Swapping residues in an antibody against an ImmA/IrrE family metallo-endopeptidase

The target is an ImmA/IrrE family metallo-endopeptidase from Tomitella fengzijianii, possibly one domain of the full protein.

Target sequence: MRVRIEVVDPGPGRLGSYSHRRRTIRLRPGMNRRQARSVLAHELAHAHRGDEPTGSGWMDLRAEREADRLAAEYLIEADEVRIAEVAYGPNWPAIAYELEVSDHLLAVWRAERRRKVTCG

Starting antibody Fv (H: marks the heavy chain and L: the light chain, each numbered sequentially): VH: QVQLVQSGAEVKKPGASVKVSCKASGYTFTKSDIVWVRQAPGQGLEWMGDLLPFMDMAFYSENFKGRVTMTRDTSTSTVYMELSSLRSEDTAVYYCARRKRGRGPLDHWGQGTLVTVSS VL: DIQMTQSPSSLSASVGDRVTITCQASQDIYNRLSWYQQKPGKAPKLLIYYAKLLQDGVPSRFSGSGSGQDYTLTISSLQPEDFATYYCLQTYDDVGTFGQGTKLEIK

The predicted pose of the binder on its target:
């Protein structure tokens, strides 16, 4: 699926947005590298899922959580985290800065990895 | 295996522009960033800036702002660096190098492109 | 910009010698430092990253150490193929900064 990316105001209180009807991602101008990378991956996850707002708070929150999970899976490689961990120890903010992802997405990735290990 | 293959040597006159290409292969193009580094004859290495292919965004060192533009073409996995308003002191070998995601090292380098600026 | 001061600028040594090259950053760079080897007419080659991790395929006679602002590359027993120019690089900042280089020559 082809998705257009525009660097324009995505709406109040947002760094990014996705419209499935328009197949368009909007990114707020002036983001730093970590913000831009993380926001774009999150909006691309919505595009991959074909998300539209439902009007249900619960369903929309679930869509946001799933977009985060997919964005984290896309951006963060286990071997890159391992290498950064050797260098910095368990300093997760430093690791997120190094990998150029948000602290939030790294936390999502870590939570998902713990679930896989304990579910086996 | 990771490879970065650059376009050939260029000879330019002062005031002209040059555009160097860097074709990447052996990895997912959008998962790593490309840094441009130059080296004048007999001198050290100088960081020019980088392009983040995932977002088609570039970040330039202050010394090159206003004269350098970095772009990419995802269909050919190629990054371009264009330097305008050339001067004789821009004579250098220009390298592209892959930076693993984030603030990692430059683990693979192109072969270099000699740009000679002379009247 | 973070300044990187590399020393010495040149060094003469014999095969079998132990050599050290240092880099000092103008601020803490949190081990985001890498070392490169460059031979004449060739692109630089990564040796050490994150201050002390050895890149795959690099001989174990190369090692890195240091933290904060002070970092060291060590070659424990110099080989004929090690005569080259060496550079450090910080990548903590968005704009990377190389040291000035150290030319290692045969005595």

Both the structures and the binding outcomes below come from computation; none of them has been measured.

1. The first swap is H:Lys31 to Asn, in the first heavy-chain loop, CDR-H1. In the starting design, which is the working design for now, the lysine lies against target Tyr74 and forms a salt bridge with target Glu77. The swap is predicted to be harmful, so H:Lys31 stays. The new asparagine holds no target residue consistently. A likely reason is that asparagine is shorter and uncharged, so it cannot replace the lysine's charge pairing with the acidic Glu77.

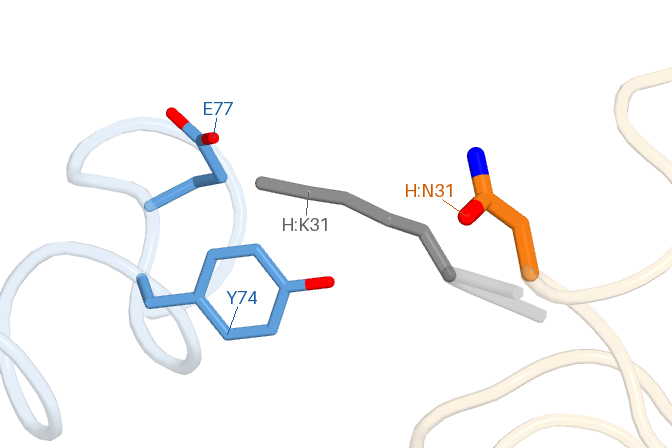
H:Lys31 to Asn beside target Tyr74 and Glu77, with the old side chain in gray, the new one in orange and the target's residues in blue. These views use one predicted model apiece and draw its polar contacts as dashes; a bond that most other predictions lack is treated as absent in the text.

2. This step changes the same CDR-H1 residue in another way: H:Lys31 to His. The lysine being replaced still has its contact with target Tyr74 and its salt bridge with target Glu77. Predicted affinity is lower, and the working design is again unchanged. The histidine does find a partner, resting on Tyr74 and hydrogen-bonding to it, but its link to Glu77 is gone. Histidine is mostly neutral at ordinary pH, so the missing positive charge is again the probable cost, and the contact with Tyr74 does not seem to make up for it.

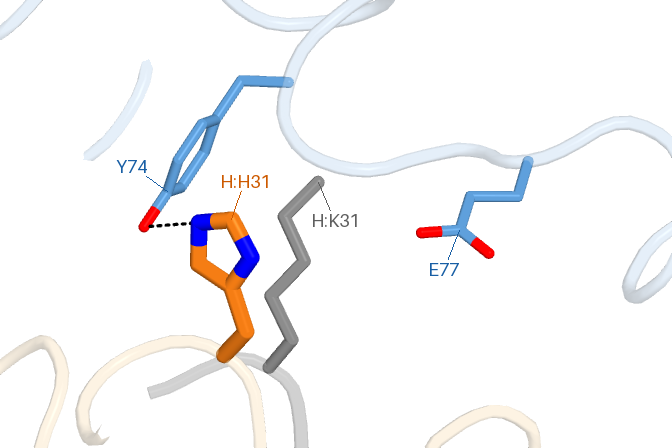
H:Lys31 to His, shown with target Tyr74 and Glu77.

3. Attention moves to the light chain, with L:Tyr50 to Glu in CDR-L2. The tyrosine sits against target Ile83, an apolar residue on a helix. The swap is predicted to be harmless, with no real change either way, and the working design keeps its tyrosine. The glutamate loses the contact with Ile83 and ends up near target Glu98, which carries the same negative charge. Both changes look unfavorable on paper, so the contacts don't explain the neutral result. Perhaps this edge of the interface carries little weight in the starting design.

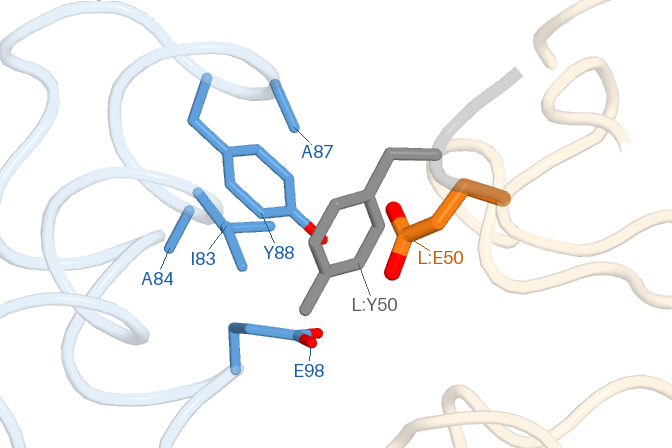
L:Tyr50 to Glu, shown with target Ile83, Ala84, Ala87, Tyr88 and Glu98.

4. The next swap is H:Gly102 to Thr, in the long third heavy-chain loop, CDR-H3. Glycine has no side chain, and here it only grazes target Glu98 and Leu99. The swap is predicted to destabilize the complex by a large margin, and the glycine stays. The model finds no dependable placement for the threonine, so there are no new contacts to interpret. The likeliest reading is that this close to the target, the loop has little room for a side chain.

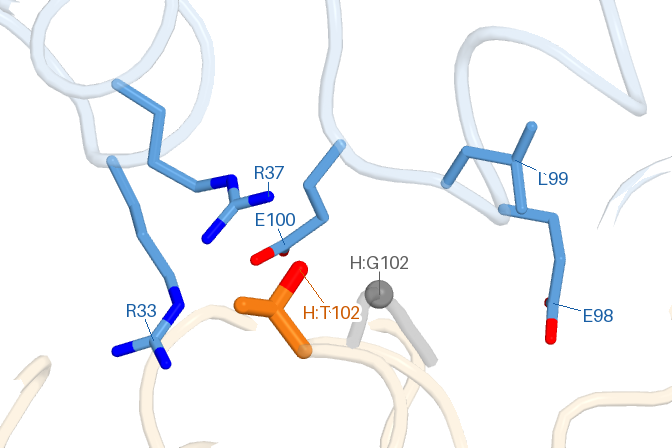
H:Gly102 to Thr, shown with target Arg33, Arg37, Glu98, Leu99 and Glu100.

5. Here the swap is L:Tyr92 to Asn, in CDR-L3. The tyrosine makes two contacts with target Tyr97: its backbone hydrogen-bonds to that residue, and its ring lies against it. The asparagine comes out far ahead in the prediction, and L:Asn92 joins the working design. The backbone hydrogen bond to Tyr97 survives, as it doesn't depend on the side chain, while the ring contact is lost. Elsewhere, H:Arg101 now touches target Glu80, and L:Arg32 no longer rests on target Glu98. These shifts are too small to explain so large a gain. One possibility is that a smaller, polar side chain simply fits better here.

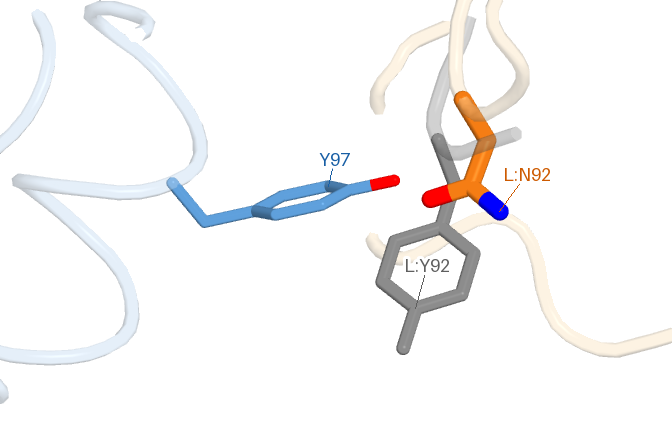
L:Tyr92 to Asn, shown with target Tyr97.

6. H:Lys31 to Asn is tried again, this time in the working design that carries L:Asn92. As before, the lysine touches target Tyr74 and pairs with target Glu77. The swap is computed to be strongly unfavorable, and the lysine is kept. This time the asparagine does reach Glu77, through a hydrogen bond, but it loses Tyr74. H:Lys100 picks up a contact with target Glu80, while H:Phe54 loses its contact with target Arg37. A neutral hydrogen bond is probably a weak substitute for a full positive charge facing an acidic residue.

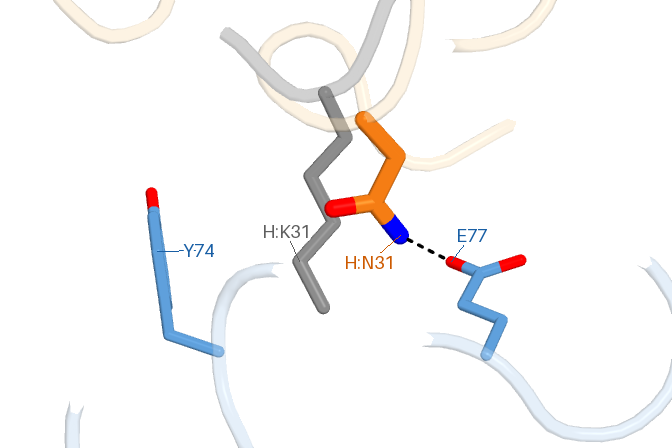
H:Lys31 to Asn in the design carrying L:Asn92, shown with target Tyr74 and Glu77.

7. This step is H:Phe54 to Tyr, in CDR-H2, which adds a single hydroxyl group. The phenylalanine is surrounded by target Arg37, Leu40, Ala41, Leu44 and Tyr74, a mostly apolar pocket. The swap is predicted to be very harmful, and phenylalanine remains. The tyrosine keeps only Leu44 and Tyr74, and L:Tyr50 also loses a contact with target Ala87. The probable reason is that the added polar group is poorly suited to greasy surroundings.

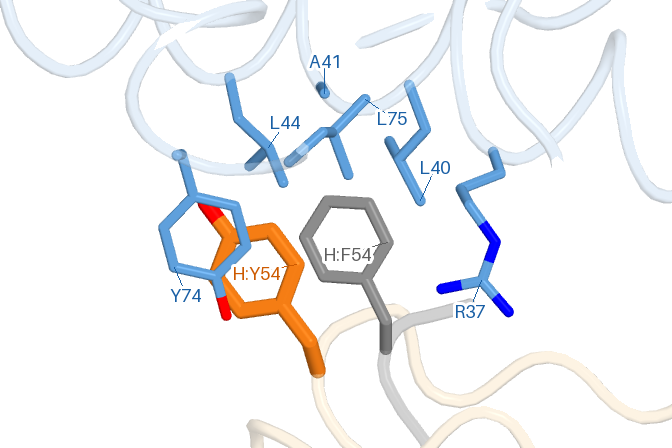
H:Phe54 to Tyr, shown with target Arg37, Leu40, Ala41, Leu44, Tyr74 and Leu75.

8. Next comes H:Arg103 to Lys in CDR-H3, which trades one positive residue for another. The arginine forms a salt bridge with target Glu100, lies against target Tyr97, Glu98 and Glu100, and shares a backbone-to-backbone hydrogen bond with Glu98. It also sits near target Arg33, a like charge. Predicted affinity is lower, and the arginine stays. The lysine keeps all of these contacts; the one recorded loss is between H:Phe54 and target Arg37. Charge alone therefore doesn't seem to be enough, and arginine's larger charged group may suit this spot better.

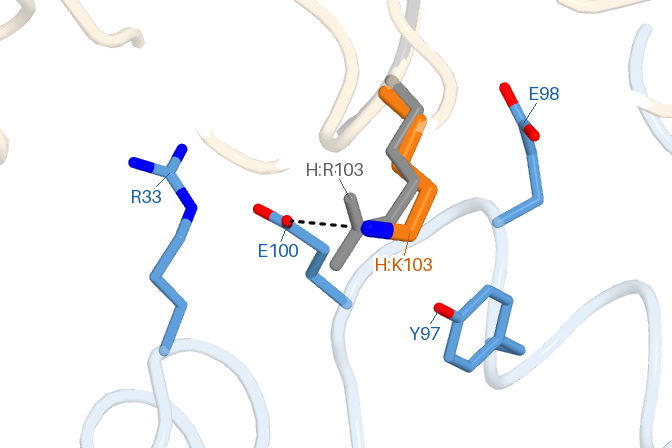
H:Arg103 to Lys, shown with target Arg33, Tyr97, Glu98 and Glu100.

9. L:Tyr30 to Phe, in CDR-L1, removes a hydroxyl group. The tyrosine's recorded contact is a hydrogen bond from its backbone to target Tyr88. The prediction hardly moves, so this swap counts as harmless, and the working design is left as it was. The phenylalanine makes the same backbone hydrogen bond. That fits the result, since the hydroxyl had no recorded target contact to lose.

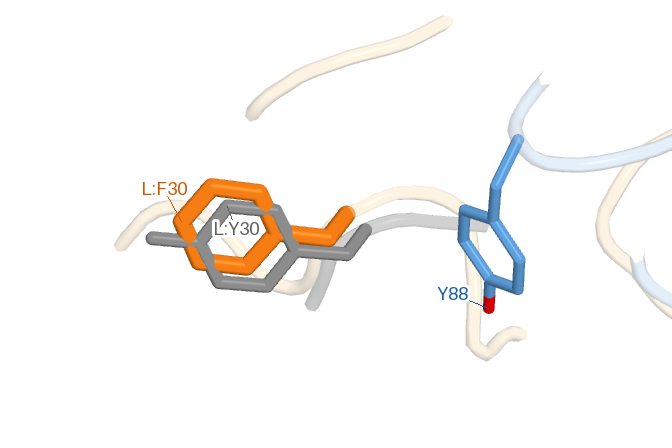
L:Tyr30 to Phe, shown with target Tyr88.

10. The swap here is L:Asp94 to Gln, in CDR-L3. The aspartate touches target Arg33 and forms a salt bridge with it, although it also sits near target Glu100, a like charge. The glutamine falls far behind in the prediction, and the aspartate is retained. The new side chain still rests on Arg33 but has no charge to pair with it. Losing that salt bridge is the natural explanation, and it appears to outweigh any relief from the nearby Glu100.

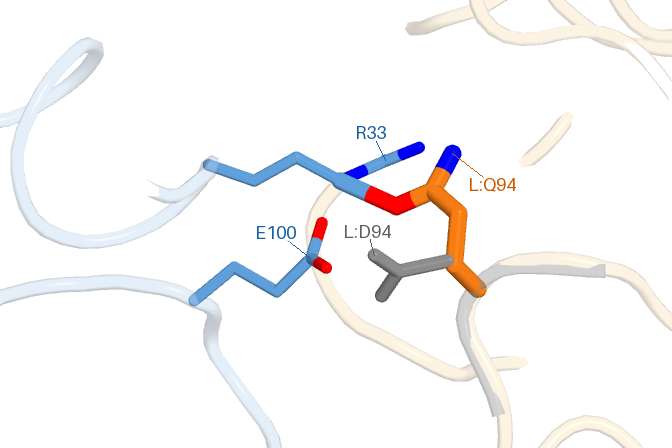
L:Asp94 to Gln, shown with target Arg33 and Glu100.

11. H:Lys100 to Arg, in CDR-H3, keeps the positive charge but changes its shape. The lysine makes only slight contact with target Glu80. This swap is predicted to be neutral, and the lysine stays. The new arginine forms a salt bridge with Glu80, but H:Arg101 gives up its own salt bridge with that residue and hydrogen-bonds to the backbone of target Tyr74 instead. It looks as if one salt bridge has been exchanged for another, with little net gain.

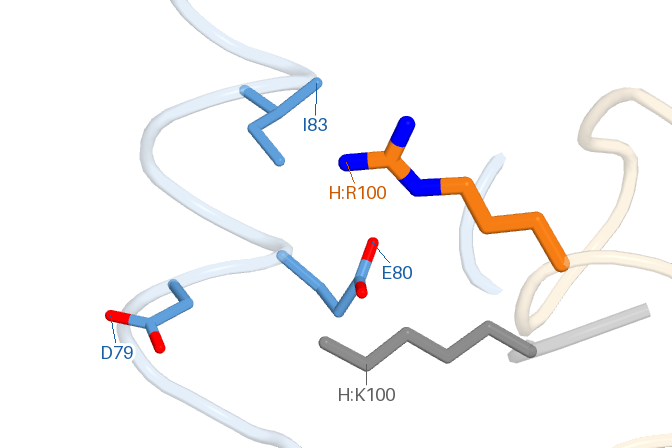
H:Lys100 to Arg, shown with target Asp79, Glu80 and Ile83.

12. Further along CDR-H3, the swap is H:Gly104 to Arg. The glycine only brushes target Glu98. The complex is predicted to be neither stabilized nor destabilized, so the glycine is kept. The arginine forms a salt bridge with target Glu80. In exchange, H:Arg101 leaves Glu80 and moves against target Arg37, a like charge, and H:Arg103 loses its packing against target Glu100. The new attraction is probably offset by these changes nearby.

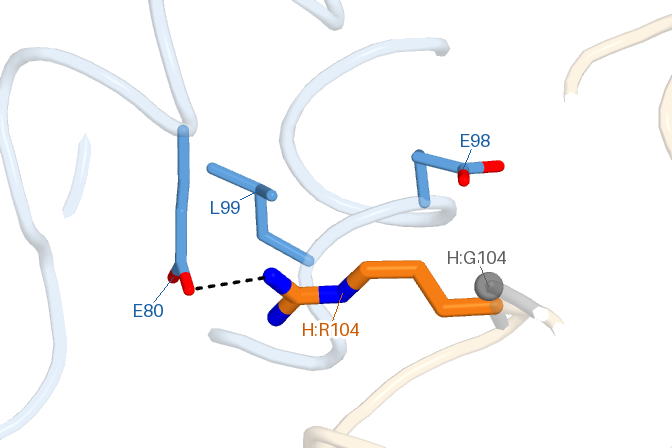
H:Gly104 to Arg, shown with target Glu80, Glu98 and Leu99.

13. This step returns to the glycine at H:102, now with H:Gly102 to Lys. The glycine lies lightly against target Glu98, Leu99 and Glu100. The swap is computed to be highly unfavorable, and the glycine remains. Yet the lysine gains many contacts: it touches target Arg37, Leu99 and Glu100, its side chain hydrogen-bonds to the backbone of target Leu75, and it forms a salt bridge with target Glu80. H:Arg101 loses those same links to Leu75 and Glu80, and H:Phe54 loses Arg37. The likely problem is that a long side chain here displaces neighbors that were already well placed.

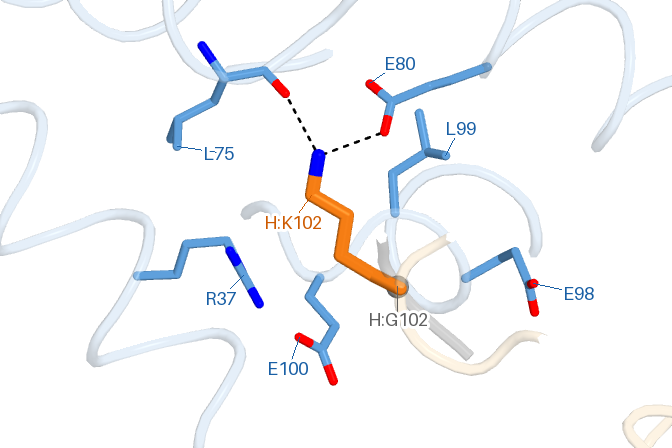
H:Gly102 to Lys, shown with target Arg37, Leu75, Glu80, Glu98, Leu99 and Glu100.

14. L:Asp94 is changed again, this time to Phe. The aspartate still has its contact and salt bridge with target Arg33, and target Glu100 is still close by. The swap is predicted to destabilize the complex severely, and the aspartate is kept. No reliable position emerges for the phenylalanine. As an apolar residue it cannot supply the negative charge that Arg33 pairs with, which is probably a large part of the loss.

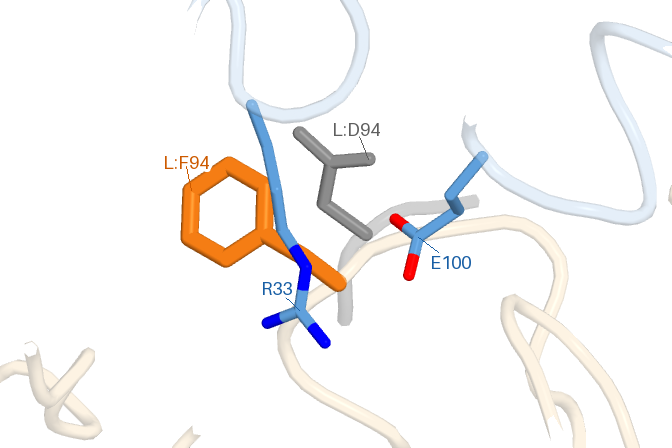
L:Asp94 to Phe, shown with target Arg33 and Glu100.

15. The swap is H:Met55 to Leu, in CDR-H2, one apolar residue for another. The methionine lies against target Ala36, Arg37 and Leu40, along one helix. The leucine is predicted to be helpful, by a clear margin, and H:Leu55 enters the working design. It touches the same three target residues, while H:Lys100 gains a salt bridge with target Glu80. That new pairing may contribute, but leucine's own contacts don't explain the gain.

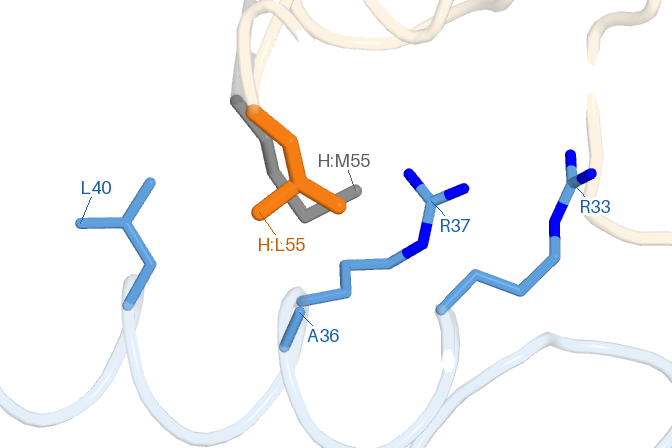
H:Met55 to Leu, shown with target Arg33, Ala36, Arg37 and Leu40.

The best design overall is therefore the starting antibody with two swaps, L:Tyr92 to Asn and H:Met55 to Leu. It is predicted to bind far better than the start.

Final antibody Fv: VH: QVQLVQSGAEVKKPGASVKVSCKASGYTFTKSDIVWVRQAPGQGLEWMGDLLPFLDMAFYSENFKGRVTMTRDTSTSTVYMELSSLRSEDTAVYYCARRKRGRGPLDHWGQGTLVTVSS VL: DIQMTQSPSSLSASVGDRVTITCQASQDIYNRLSWYQQKPGKAPKLLIYYAKLLQDGVPSRFSGSGSGQDYTLTISSLQPEDFATYYCLQTNDDVGTFGQGTKLEIK

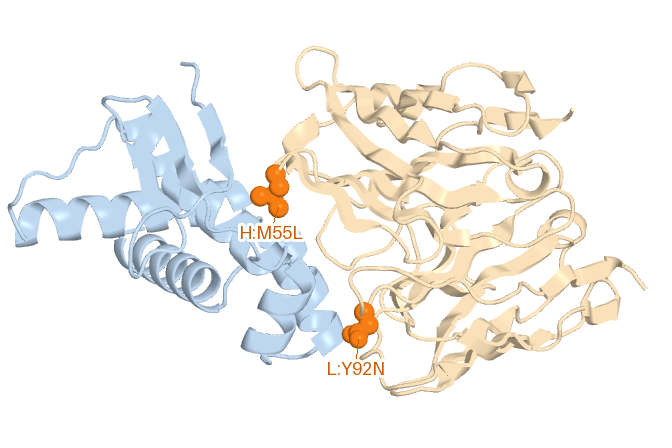
The whole final complex, with the target in pale blue, the antibody in pale orange and the side chains that differ from the start as orange spheres.

What this target wants from a binder, as far as the predictions go, is charge matched to charge around a greasy center. At the center, they favor a purely apolar aromatic at H:54, set among target Leu40, Ala41, Leu44 and Tyr74, since even one added hydroxyl is costly. Beside it, H:55 favors a compact apolar side chain against target Ala36, Arg37 and Leu40, with leucine ahead of methionine.

Target Arg33 calls for negative charge. L:Asp94 should stay acidic, as both a neutral polar and an aromatic replacement do badly. H:Asp33 and H:Asp50 also form salt bridges with Arg33 in the final model, but neither was varied, so their importance is only inferred.

The target's acidic residues call for positive charge. The predictions favor lysine at H:31, near target Tyr74 and Glu77, over asparagine or histidine, though its salt bridge with Glu77 is not seen in the final model. They favor arginine at H:103, by target Glu100, even over lysine. Around target Glu80, additional positive charge at H:100 or H:104 brings nothing extra, probably because H:Arg101 already serves that residue.

At L:92, the backbone provides the hydrogen bond to target Tyr97, and a small polar asparagine is strongly favored over tyrosine, for reasons the contacts leave open. L:30 tolerates the loss of its hydroxyl. L:50 tolerated glutamate in the starting design, but that was not retested after the later changes.

The main things to avoid are a side chain at H:Gly102, whether small or long, polar groups in the pocket around H:54, and the loss of charge at H:31 or L:94. New contacts are also a poor guide by themselves: the lysine at H:102 gained several and was still predicted to be much worse.